Researcher: The target is a YciI family protein from Runella.

Target sequence: MLYVIHAYDYTDAEALERRMTARPHHLEGAKTLKENGNFVMGGALLDPEGKMIGSMMVVDFDTEDQMNQWLHNDPYVTGKVWERIDAKPFRKADV

Starting nanobody: DVQLQASGGGSVQAGGSLRLSCVASQNTSSFAFIGWYRQVPGSQRERVALIQGRAPDYAGSVEGRFTISRDNAKNSIYLQMNNLKPEDSAVYYCRATDSRDYWGQGTQVTVSS

Folding the sequences together gives this model.
Amino acid sequence: MLYVIHAYDYTDAEALERRMTARPHHLEGAKTLKENGNFVMGGALLDPEGKMIGSMMVVDFDTEDQMNQWLHNDPYVTGKVWERIDAKPFRKADV
Amino acid sequence: DVQLQASGGGSVQAGGSLRLSCVASQNTSSFAFIGWYRQVPGSQRERVALIQGRAPDYAGSVEGRFTISRDNAKNSIYLQMNNLKPEDSAVYYCRATDSRDYWGQGTQVTVSS
Repeated sequence: MLYVIHAYDYTDAEALERRMTARPHHLEGAKTLKENGNFVMGGALLDPEGKMIGSMMVVDFDTEDQMNQWLHNDPYVTGKVWERIDAKPFRKADV
Repeated sequence: DVQLQASGGGSVQAGGSLRLSCVASQNTSSFAFIGWYRQVPGSQRERVALIQGRAPDYAGSVEGRFTISRDNAKNSIYLQMNNLKPEDSAVYYCRATDSRDYWGQGTQVTVSS
């Protein structure tokens, strides 16, 4: 099952530093997801000035529980980068 | 590996100006974040100014006085520091990061009243 994740960062004065600190580990985790066949695509959401304000990911897990276990251990969750997370089952359009 | 070389520090009276330079061994646009931190002995390093793509970010204590800029032809970023205050005295480090984190050796800025 595909899942689409929209996540939005905290906006306090320290939020940028938390993202920068966590980002190397987050990207390493994304590489592991890709190696295991769980990563479809992802990247940073940007404001009009090009600042990172959140993330979008599309991931593939057999169960919602497996997806949630991964999600709750992501460095952007444990490092308090993402304030709000919306995860939904997702179907890719056939085009 | 990436090397970062910081320069341009020195001594100046309050109200003066300095321009710091950081030269990278590769294109500066290849980093998600690049810019400047500073540290006073006994304190943690604090963010001064960073670039994310084209978006500059400034610490509140330096906003309006400092300007970060980039010269892609020279693989360099600059920190123009105007209206310097004694509390700006610190070692200034350039930092670049994407999947890995790189630091320069630092350059001393000393502002006397």

Modeller: All structures and binding effects described here are computed predictions, not laboratory measurements.

Researcher: Binder Asp98 in CDR3 forms a salt bridge and a backbone hydrogen bond with target Arg23. What does D98L do?

Modeller: Predicted affinity is lower than for the starting design, which remains the baseline. No reliable pose emerges, probably because leucine cannot pair with the arginine's positive charge.

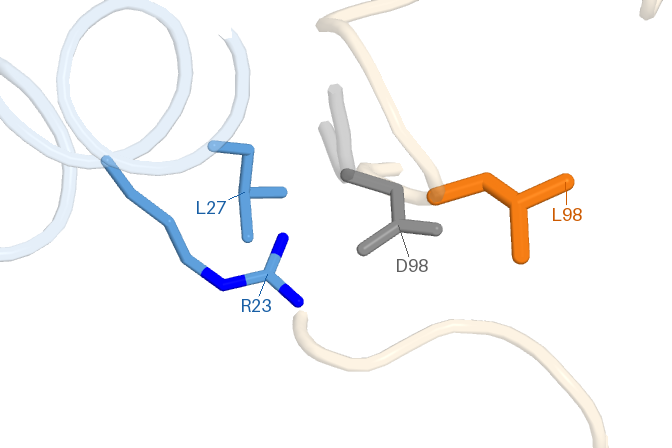
D98L beside target Arg23 and Leu27, with the old side chain gray, the new one orange and target residues blue. Throughout, dashed lines are the polar contacts of just the one model drawn; a bond that most other predictions lack is treated as absent in the text.

Researcher: What about A32W+P56Y+D98L? Besides Asp98, it replaces binder Ala32 in CDR1, which grazes target Arg23 and Met52, and Pro56 in CDR2, which grazes target Lys51.

Modeller: The calculation disfavors this variant and cannot place it with confidence. D98L is unfavorable alone, so the other substitutions cannot be judged.

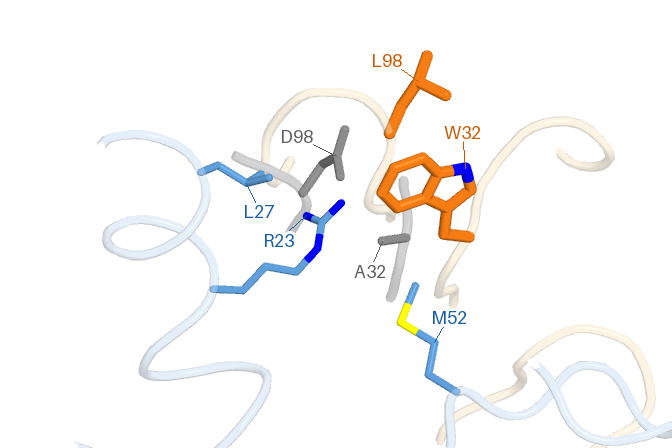
A32W and D98L with target Arg23, Leu27 and Met52.

Researcher: Binder Arg100 in CDR3 has no lasting contact with the target. How does R100Y fare?

Modeller: Predicted affinity is about the same, and the baseline stands. The tyrosine brushes target Pro24 and Lys31. Binder Ala32 gains packing against target Arg23, while binder Asp98 loses its backbone hydrogen bond and Asp57 leaves target Leu16.

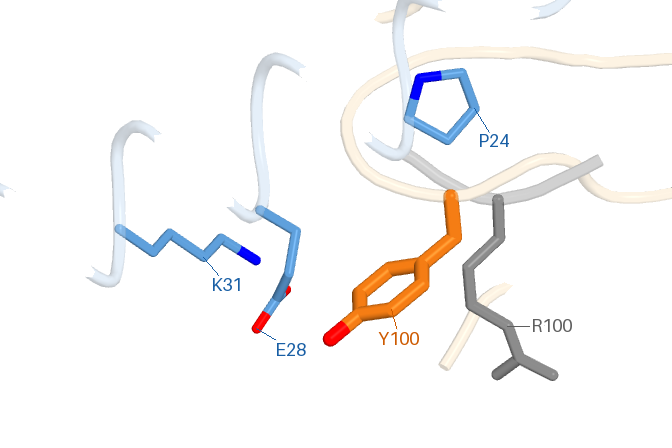
R100Y with target Pro24, Glu28 and Lys31.

Researcher: In CDR2, Leu50 rests on target Met20, Arg54 skims target Glu49, and Asp57 lies against target Leu16. What comes of L50K+R54K+D57E?

Modeller: By the model, it is less likely to bind, and its placement is uncertain. A charged lysine beside the target's nonpolar Met20 is a plausible cause, though the substitutions are not separated.

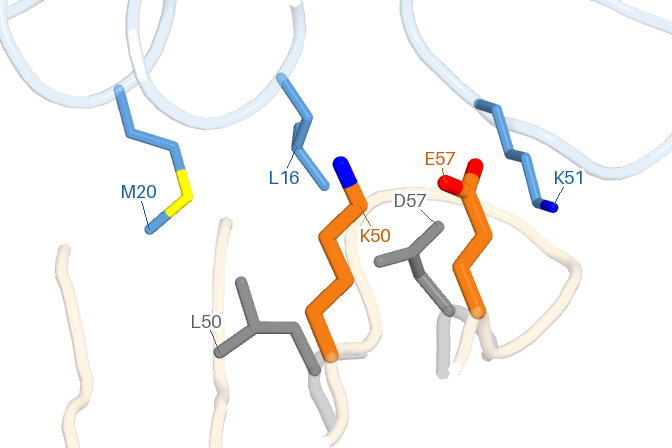
L50K and D57E laid onto the earlier design's pose, with target Leu16, Met20 and Lys51.

Researcher: And F33Y+P56L+R100Y? Binder Phe33 in CDR1 sits against target Leu16, Met20 and Met52, Pro56 just reaches target Lys51, and Arg100 has no steady partner.

Modeller: This variant is favored by the calculation and becomes the baseline. Tyr33 keeps target Leu16 and Met20, Leu56 makes no lasting contact, and Tyr100 grazes target Lys31. Binder framework Arg47 gains a salt bridge to target Glu17 and Leu50 reaches target Leu16, although binder Asp98 loses its backbone hydrogen bond. No single substitution can take the credit.

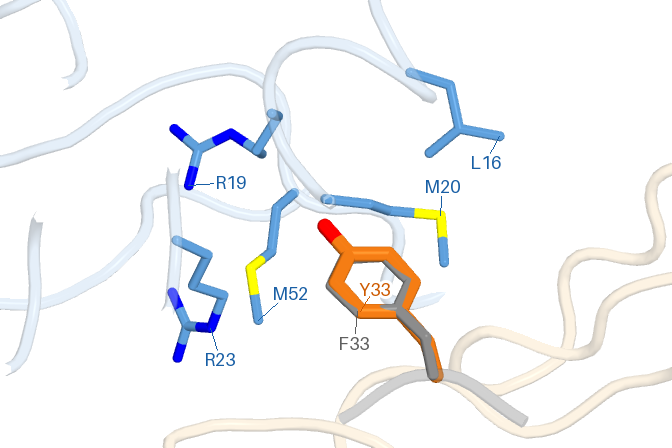
F33Y among target Leu16, Arg19, Met20, Arg23 and Met52.

Researcher: Binder Gln52 in CDR2 lies along target Lys51 and hydrogen bonds to the backbone of target Met52. What happens with Q52F?

Modeller: Predicted affinity is much lower, with no dependable pose. Phenylalanine cannot make that hydrogen bond, and its ring may crowd the target's loop.

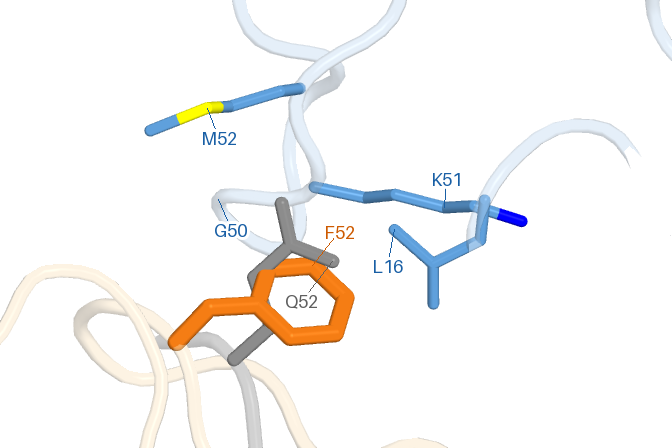
Q52F with target Leu16, Gly50, Lys51 and Met52.

Researcher: Binder Asp98 still pairs with target Arg23. How does D98S compare?

Modeller: It is disfavored, and the calculation finds no convincing complex. Serine is polar but short and uncharged, which suggests that polarity alone cannot replace the salt bridge.

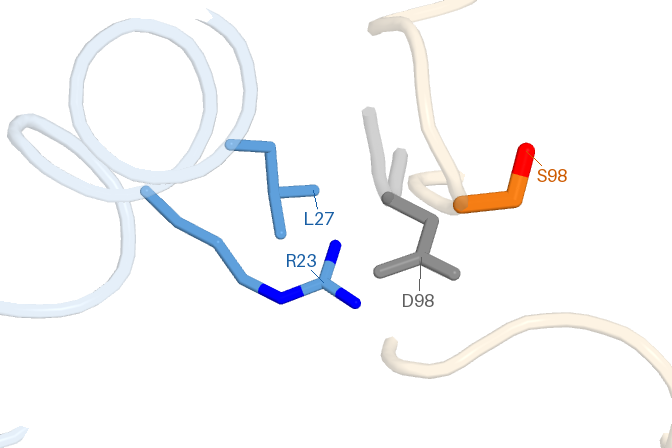
D98S with target Arg23 and Leu27.

Researcher: Take A32G+Y33H+S99Q. Binder Ala32 lightly touches target Arg23 and Met52, Tyr33 covers target Leu16 and Met20, and Ser99 in CDR3 skims target Pro24 and Leu27.

Modeller: The model makes this variant far less likely to bind and gives it no reliable pose. A smaller, more polar histidine may cover the nonpolar patch poorly, but any of the substitutions could contribute.

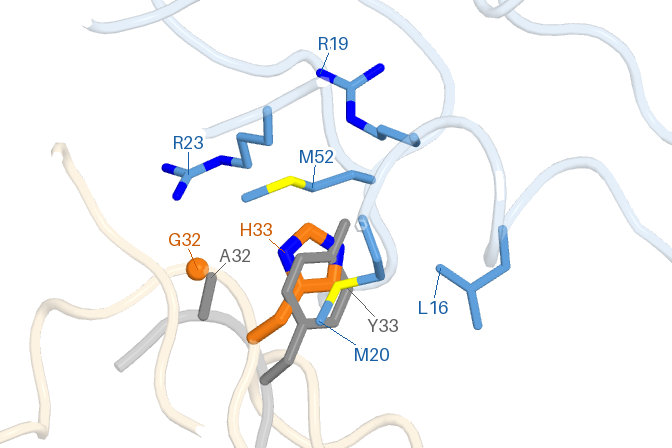
Y33H and A32G with target Leu16, Met20, Arg23 and Met52.

Researcher: Binder Ile34 in CDR1 makes no consistent target contact. What does I34M do?

Modeller: Predicted affinity is lower. Methionine makes no steady contact either. Elsewhere, binder Arg47 gains a salt bridge to target Glu14, and binder Gln52 and Thr97 settle against target Met52 and Pro24, respectively. These gains do not explain the result.

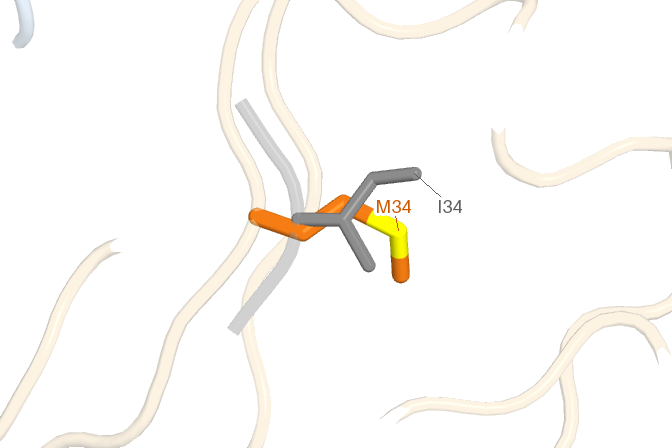
I34M, with no target residue close enough to be drawn.

Researcher: What about D98I, at the aspartate that bridges to target Arg23?

Modeller: The calculation strongly disfavors it, leaving the pose uncertain. Leucine, serine and isoleucine all remove the negative charge, the likely common cause. Isoleucine's branching next to the backbone may add strain.

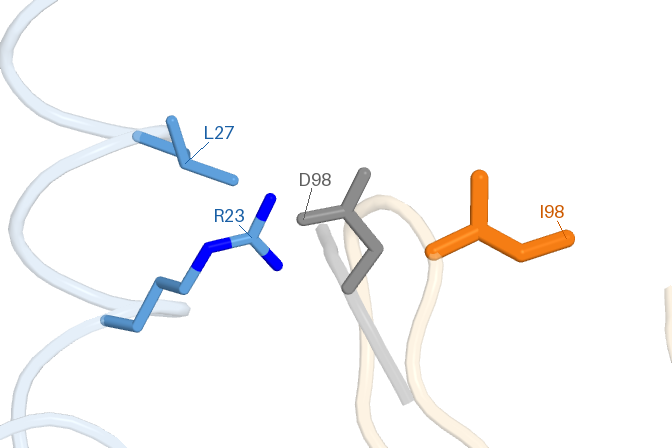
D98I with target Arg23 and Leu27.

Researcher: Binder Ala55 in CDR2 only grazes target Glu49 and Lys51. How does A55K fare?

Modeller: Predicted affinity is essentially unchanged, so alanine stays. The lysine forms a salt bridge with target Glu49 and leans on target Lys51, while binder Asp57 loses target Leu16. The new charge pair may barely repay the cost of shedding water.

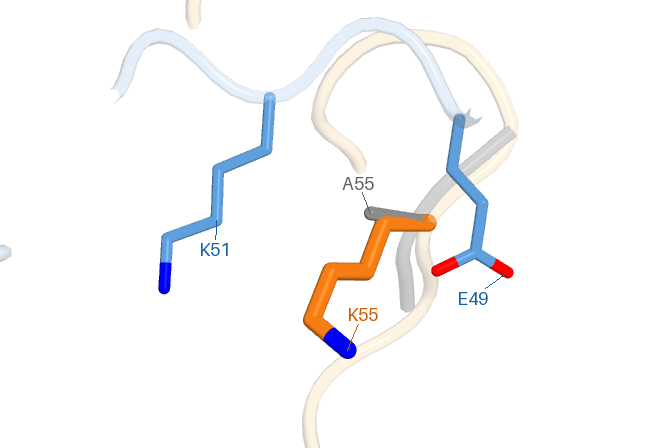
A55K with target Glu49 and Lys51.

Researcher: Binder Thr97 in CDR3 makes only glancing contact with target Met20. What does T97I do?

Modeller: Predicted affinity is much higher, and this variant becomes the baseline. Ile97 nestles against target Met20 and Pro24. Exchanging a hydroxyl for a larger hydrocarbon group probably lets it cover this nonpolar helical surface more fully.

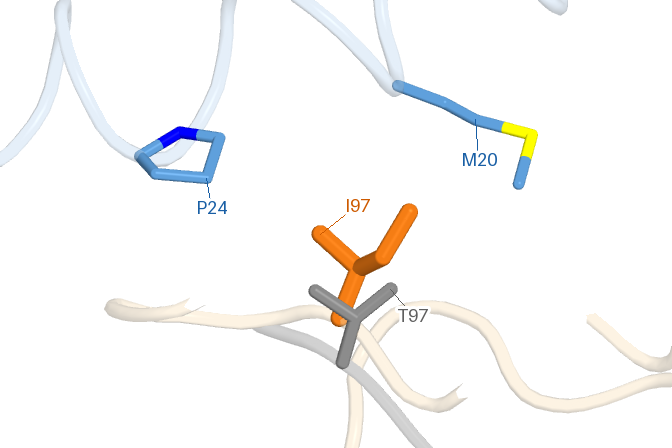
T97I with target Met20 and Pro24.

Researcher: Binder Tyr33 now contacts target Leu16, Met20 and Arg23. What about Y33H by itself?

Modeller: It is far less likely to bind, by the model, and no trustworthy pose appears. Here histidine alone is responsible, supporting the idea that the patch needs a larger, more hydrophobic ring.

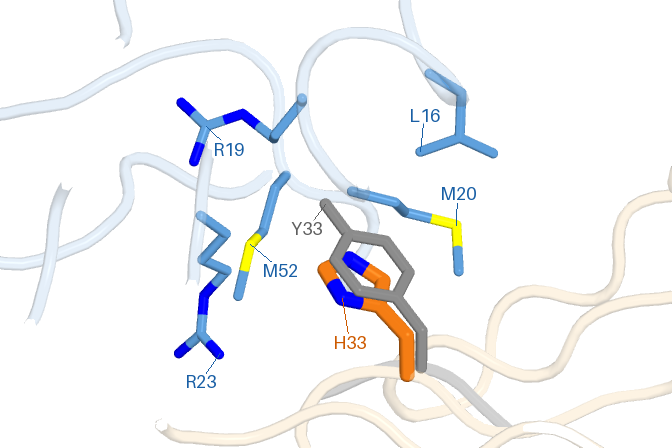
Y33H among target Leu16, Arg19, Met20, Arg23 and Met52.

Researcher: Binder Ser99 brushes target Pro24, Leu27 and Lys31. How does S99I compare?

Modeller: It is heavily disfavored by the calculation. Isoleucine meets target Leu27, and binder Gln52 and Asp98 gain contacts. However, binder Ala32 and Tyr33 lose their packing against target Arg23, and Ile97 loses target Pro24. Branching near the backbone may shift CDR3 at its neighbors' expense.

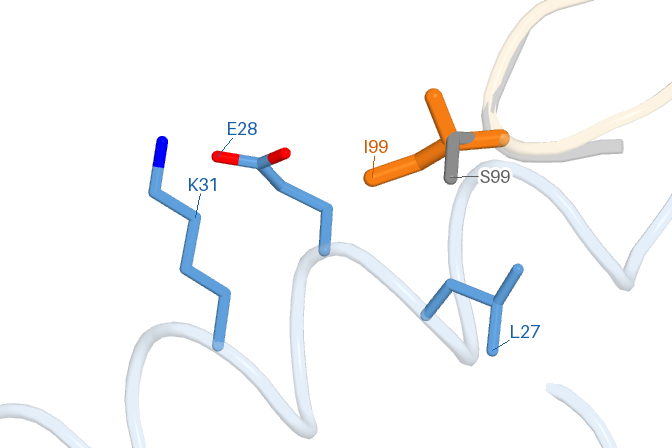
S99I with target Leu27, Glu28 and Lys31.

Researcher: And T28V+S29D+Y100R? Binder Thr28 and Ser29 in CDR1 have no stable target contacts, while Tyr100 skims target Pro24 and Lys31.

Modeller: Predicted affinity comes out lower. Val28 and Asp29 remain unengaged, and Arg100 grazes target Pro24. Target Arg23 loses its packing with binder Ala32 and Tyr33, and trades its salt bridge with binder Asp98 for a backbone hydrogen bond. That may explain the drop, though which substitution causes it is unclear.

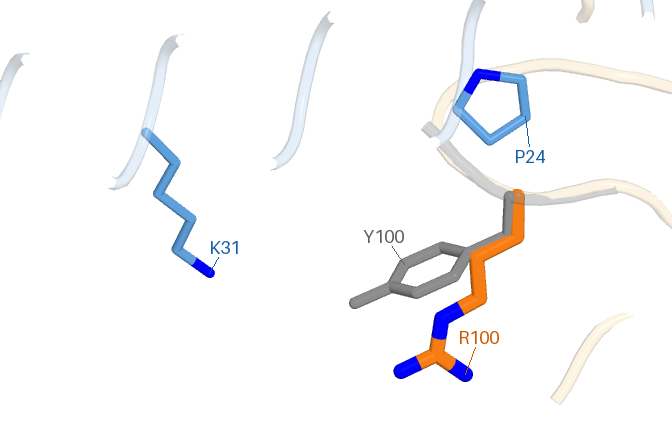
Y100R with target Pro24 and Lys31.

Researcher: What does S99F do to the serine lightly touching target Pro24, Leu27 and Lys31?

Modeller: By the model, binding is about as likely as before, and the baseline keeps serine. The ring rests against target Leu27 and Lys31 without costing other contacts. Bulk alone therefore seems not to be isoleucine's problem here.

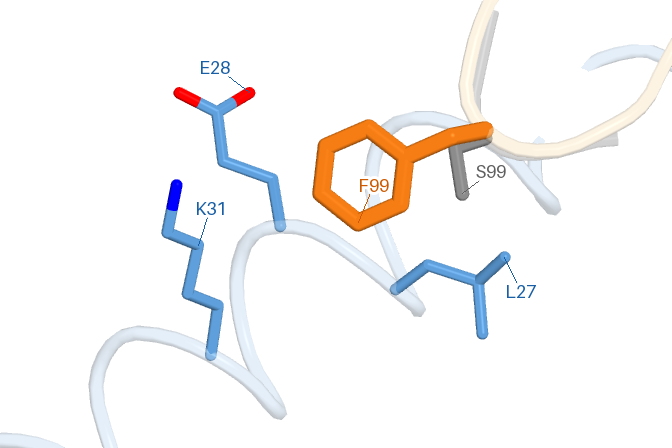
S99F with target Leu27, Glu28 and Lys31.

Researcher: How about Q52E, where the glutamine lies against target Lys51 and hydrogen bonds to the backbone of target Met52?

Modeller: The calculation favors it, making it the baseline. Glutamate has nearly the same shape and keeps both contacts. Its negative charge may complement target Lys51, although no salt bridge is predicted.

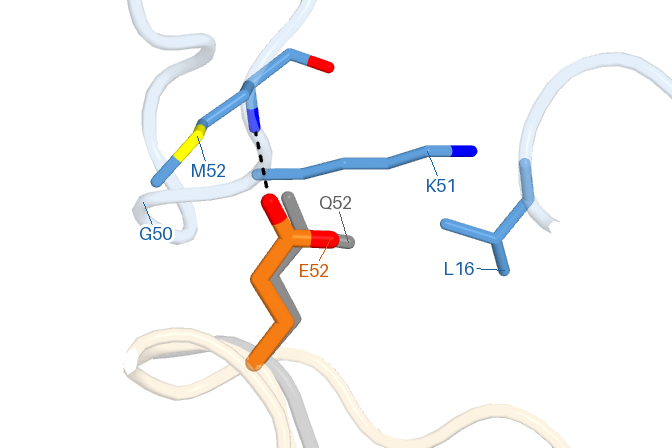
Q52E with target Leu16, Gly50, Lys51 and Met52.

Researcher: Consider A32V+Y33W+R95K. Binder Ala32 touches target Arg23, Tyr33 sits among target Leu16, Arg19, Met20 and Arg23, and Arg95 in CDR3 forms a salt bridge with target Glu17.

Modeller: Predicted affinity is far lower, and the binder cannot be placed reliably. Valine and tryptophan may overfill a snug site, or lysine may pair less well with target Glu17. Their effects cannot be separated.

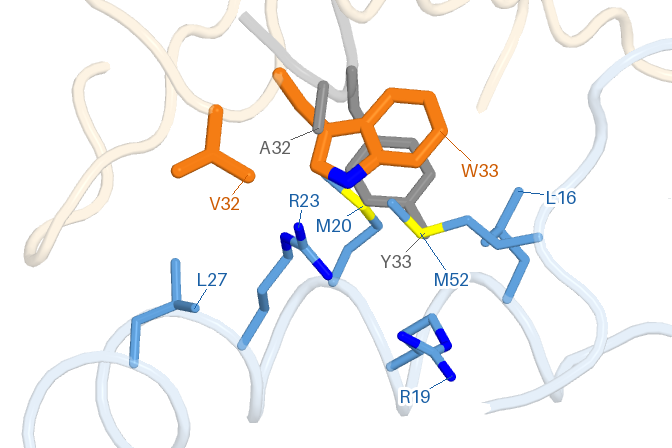
Y33W and A32V with target Leu16, Arg19, Met20 and Arg23.

Researcher: What happens with Y33V, replacing that same ring against target Leu16, Arg19, Met20 and Arg23?

Modeller: Binding becomes much less likely, by the model. Valine keeps only target Met20. Binder Ala32 loses target Arg23, and binder Arg47 loses target Leu16 and Glu17, while binder Glu52, Arg95 and Asp98 gain contacts. Valine is probably too small to span the patch.

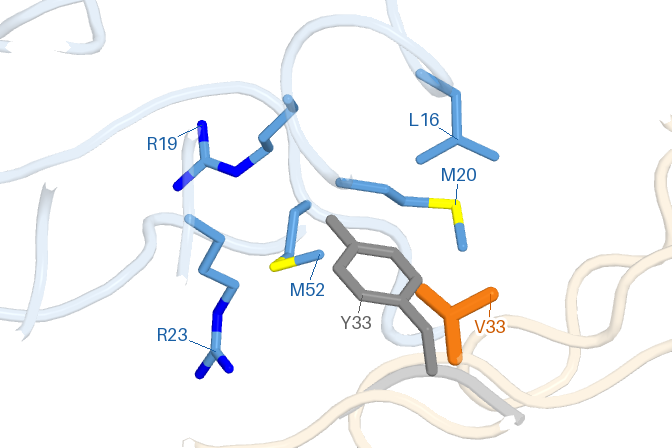
Y33V among target Leu16, Arg19, Met20, Arg23 and Met52.

Researcher: Which design is best overall?

Modeller: The one carrying F33Y+Q52E+P56L+T97I+R100Y. Its predicted affinity is far higher than the starting design's, and its interface is modelled with confidence.

Final sequence: DVQLQASGGGSVQAGGSLRLSCVASQNTSSFAYIGWYRQVPGSQRERVALIEGRALDYAGSVEGRFTISRDNAKNSIYLQMNNLKPEDSAVYYCRAIDSYDYWGQGTQVTVSS

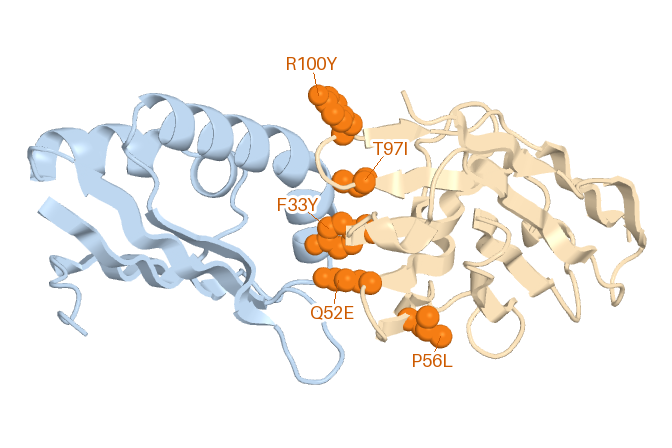
The whole final complex, with the target pale blue, the binder pale orange and side chains that differ from the start as orange spheres.

Researcher: What does this target want from a binder?

Modeller: The predictions favor nonpolar cover for the helical patch of target Leu16, Met20 and Pro24. On the binder, that means a six-membered aromatic ring at 33, tyrosine in the best design, with leucine kept at 50 and isoleucine at 97, the clearest single gain.

Around that patch, they favor complementary charges: binder Asp98 against target Arg23, and binder Glu52 beside target Lys51, hydrogen bonded to the backbone of target Met52. The modelled interface also holds target Glu17 with binder Tyr37, Arg47 and Arg95, and target Glu49 through the backbone of binder Arg54 and Ala55, though no variant isolates those bonds.

They disfavor uncharged replacements at binder position 98, histidine or valine at 33, phenylalanine at 52, isoleucine at 99 and methionine at 34. Extra contacts at the rim, as with binder Lys55 or Phe99, bring no predicted gain, and substitutions that loosen the packing around target Arg23 are best avoided.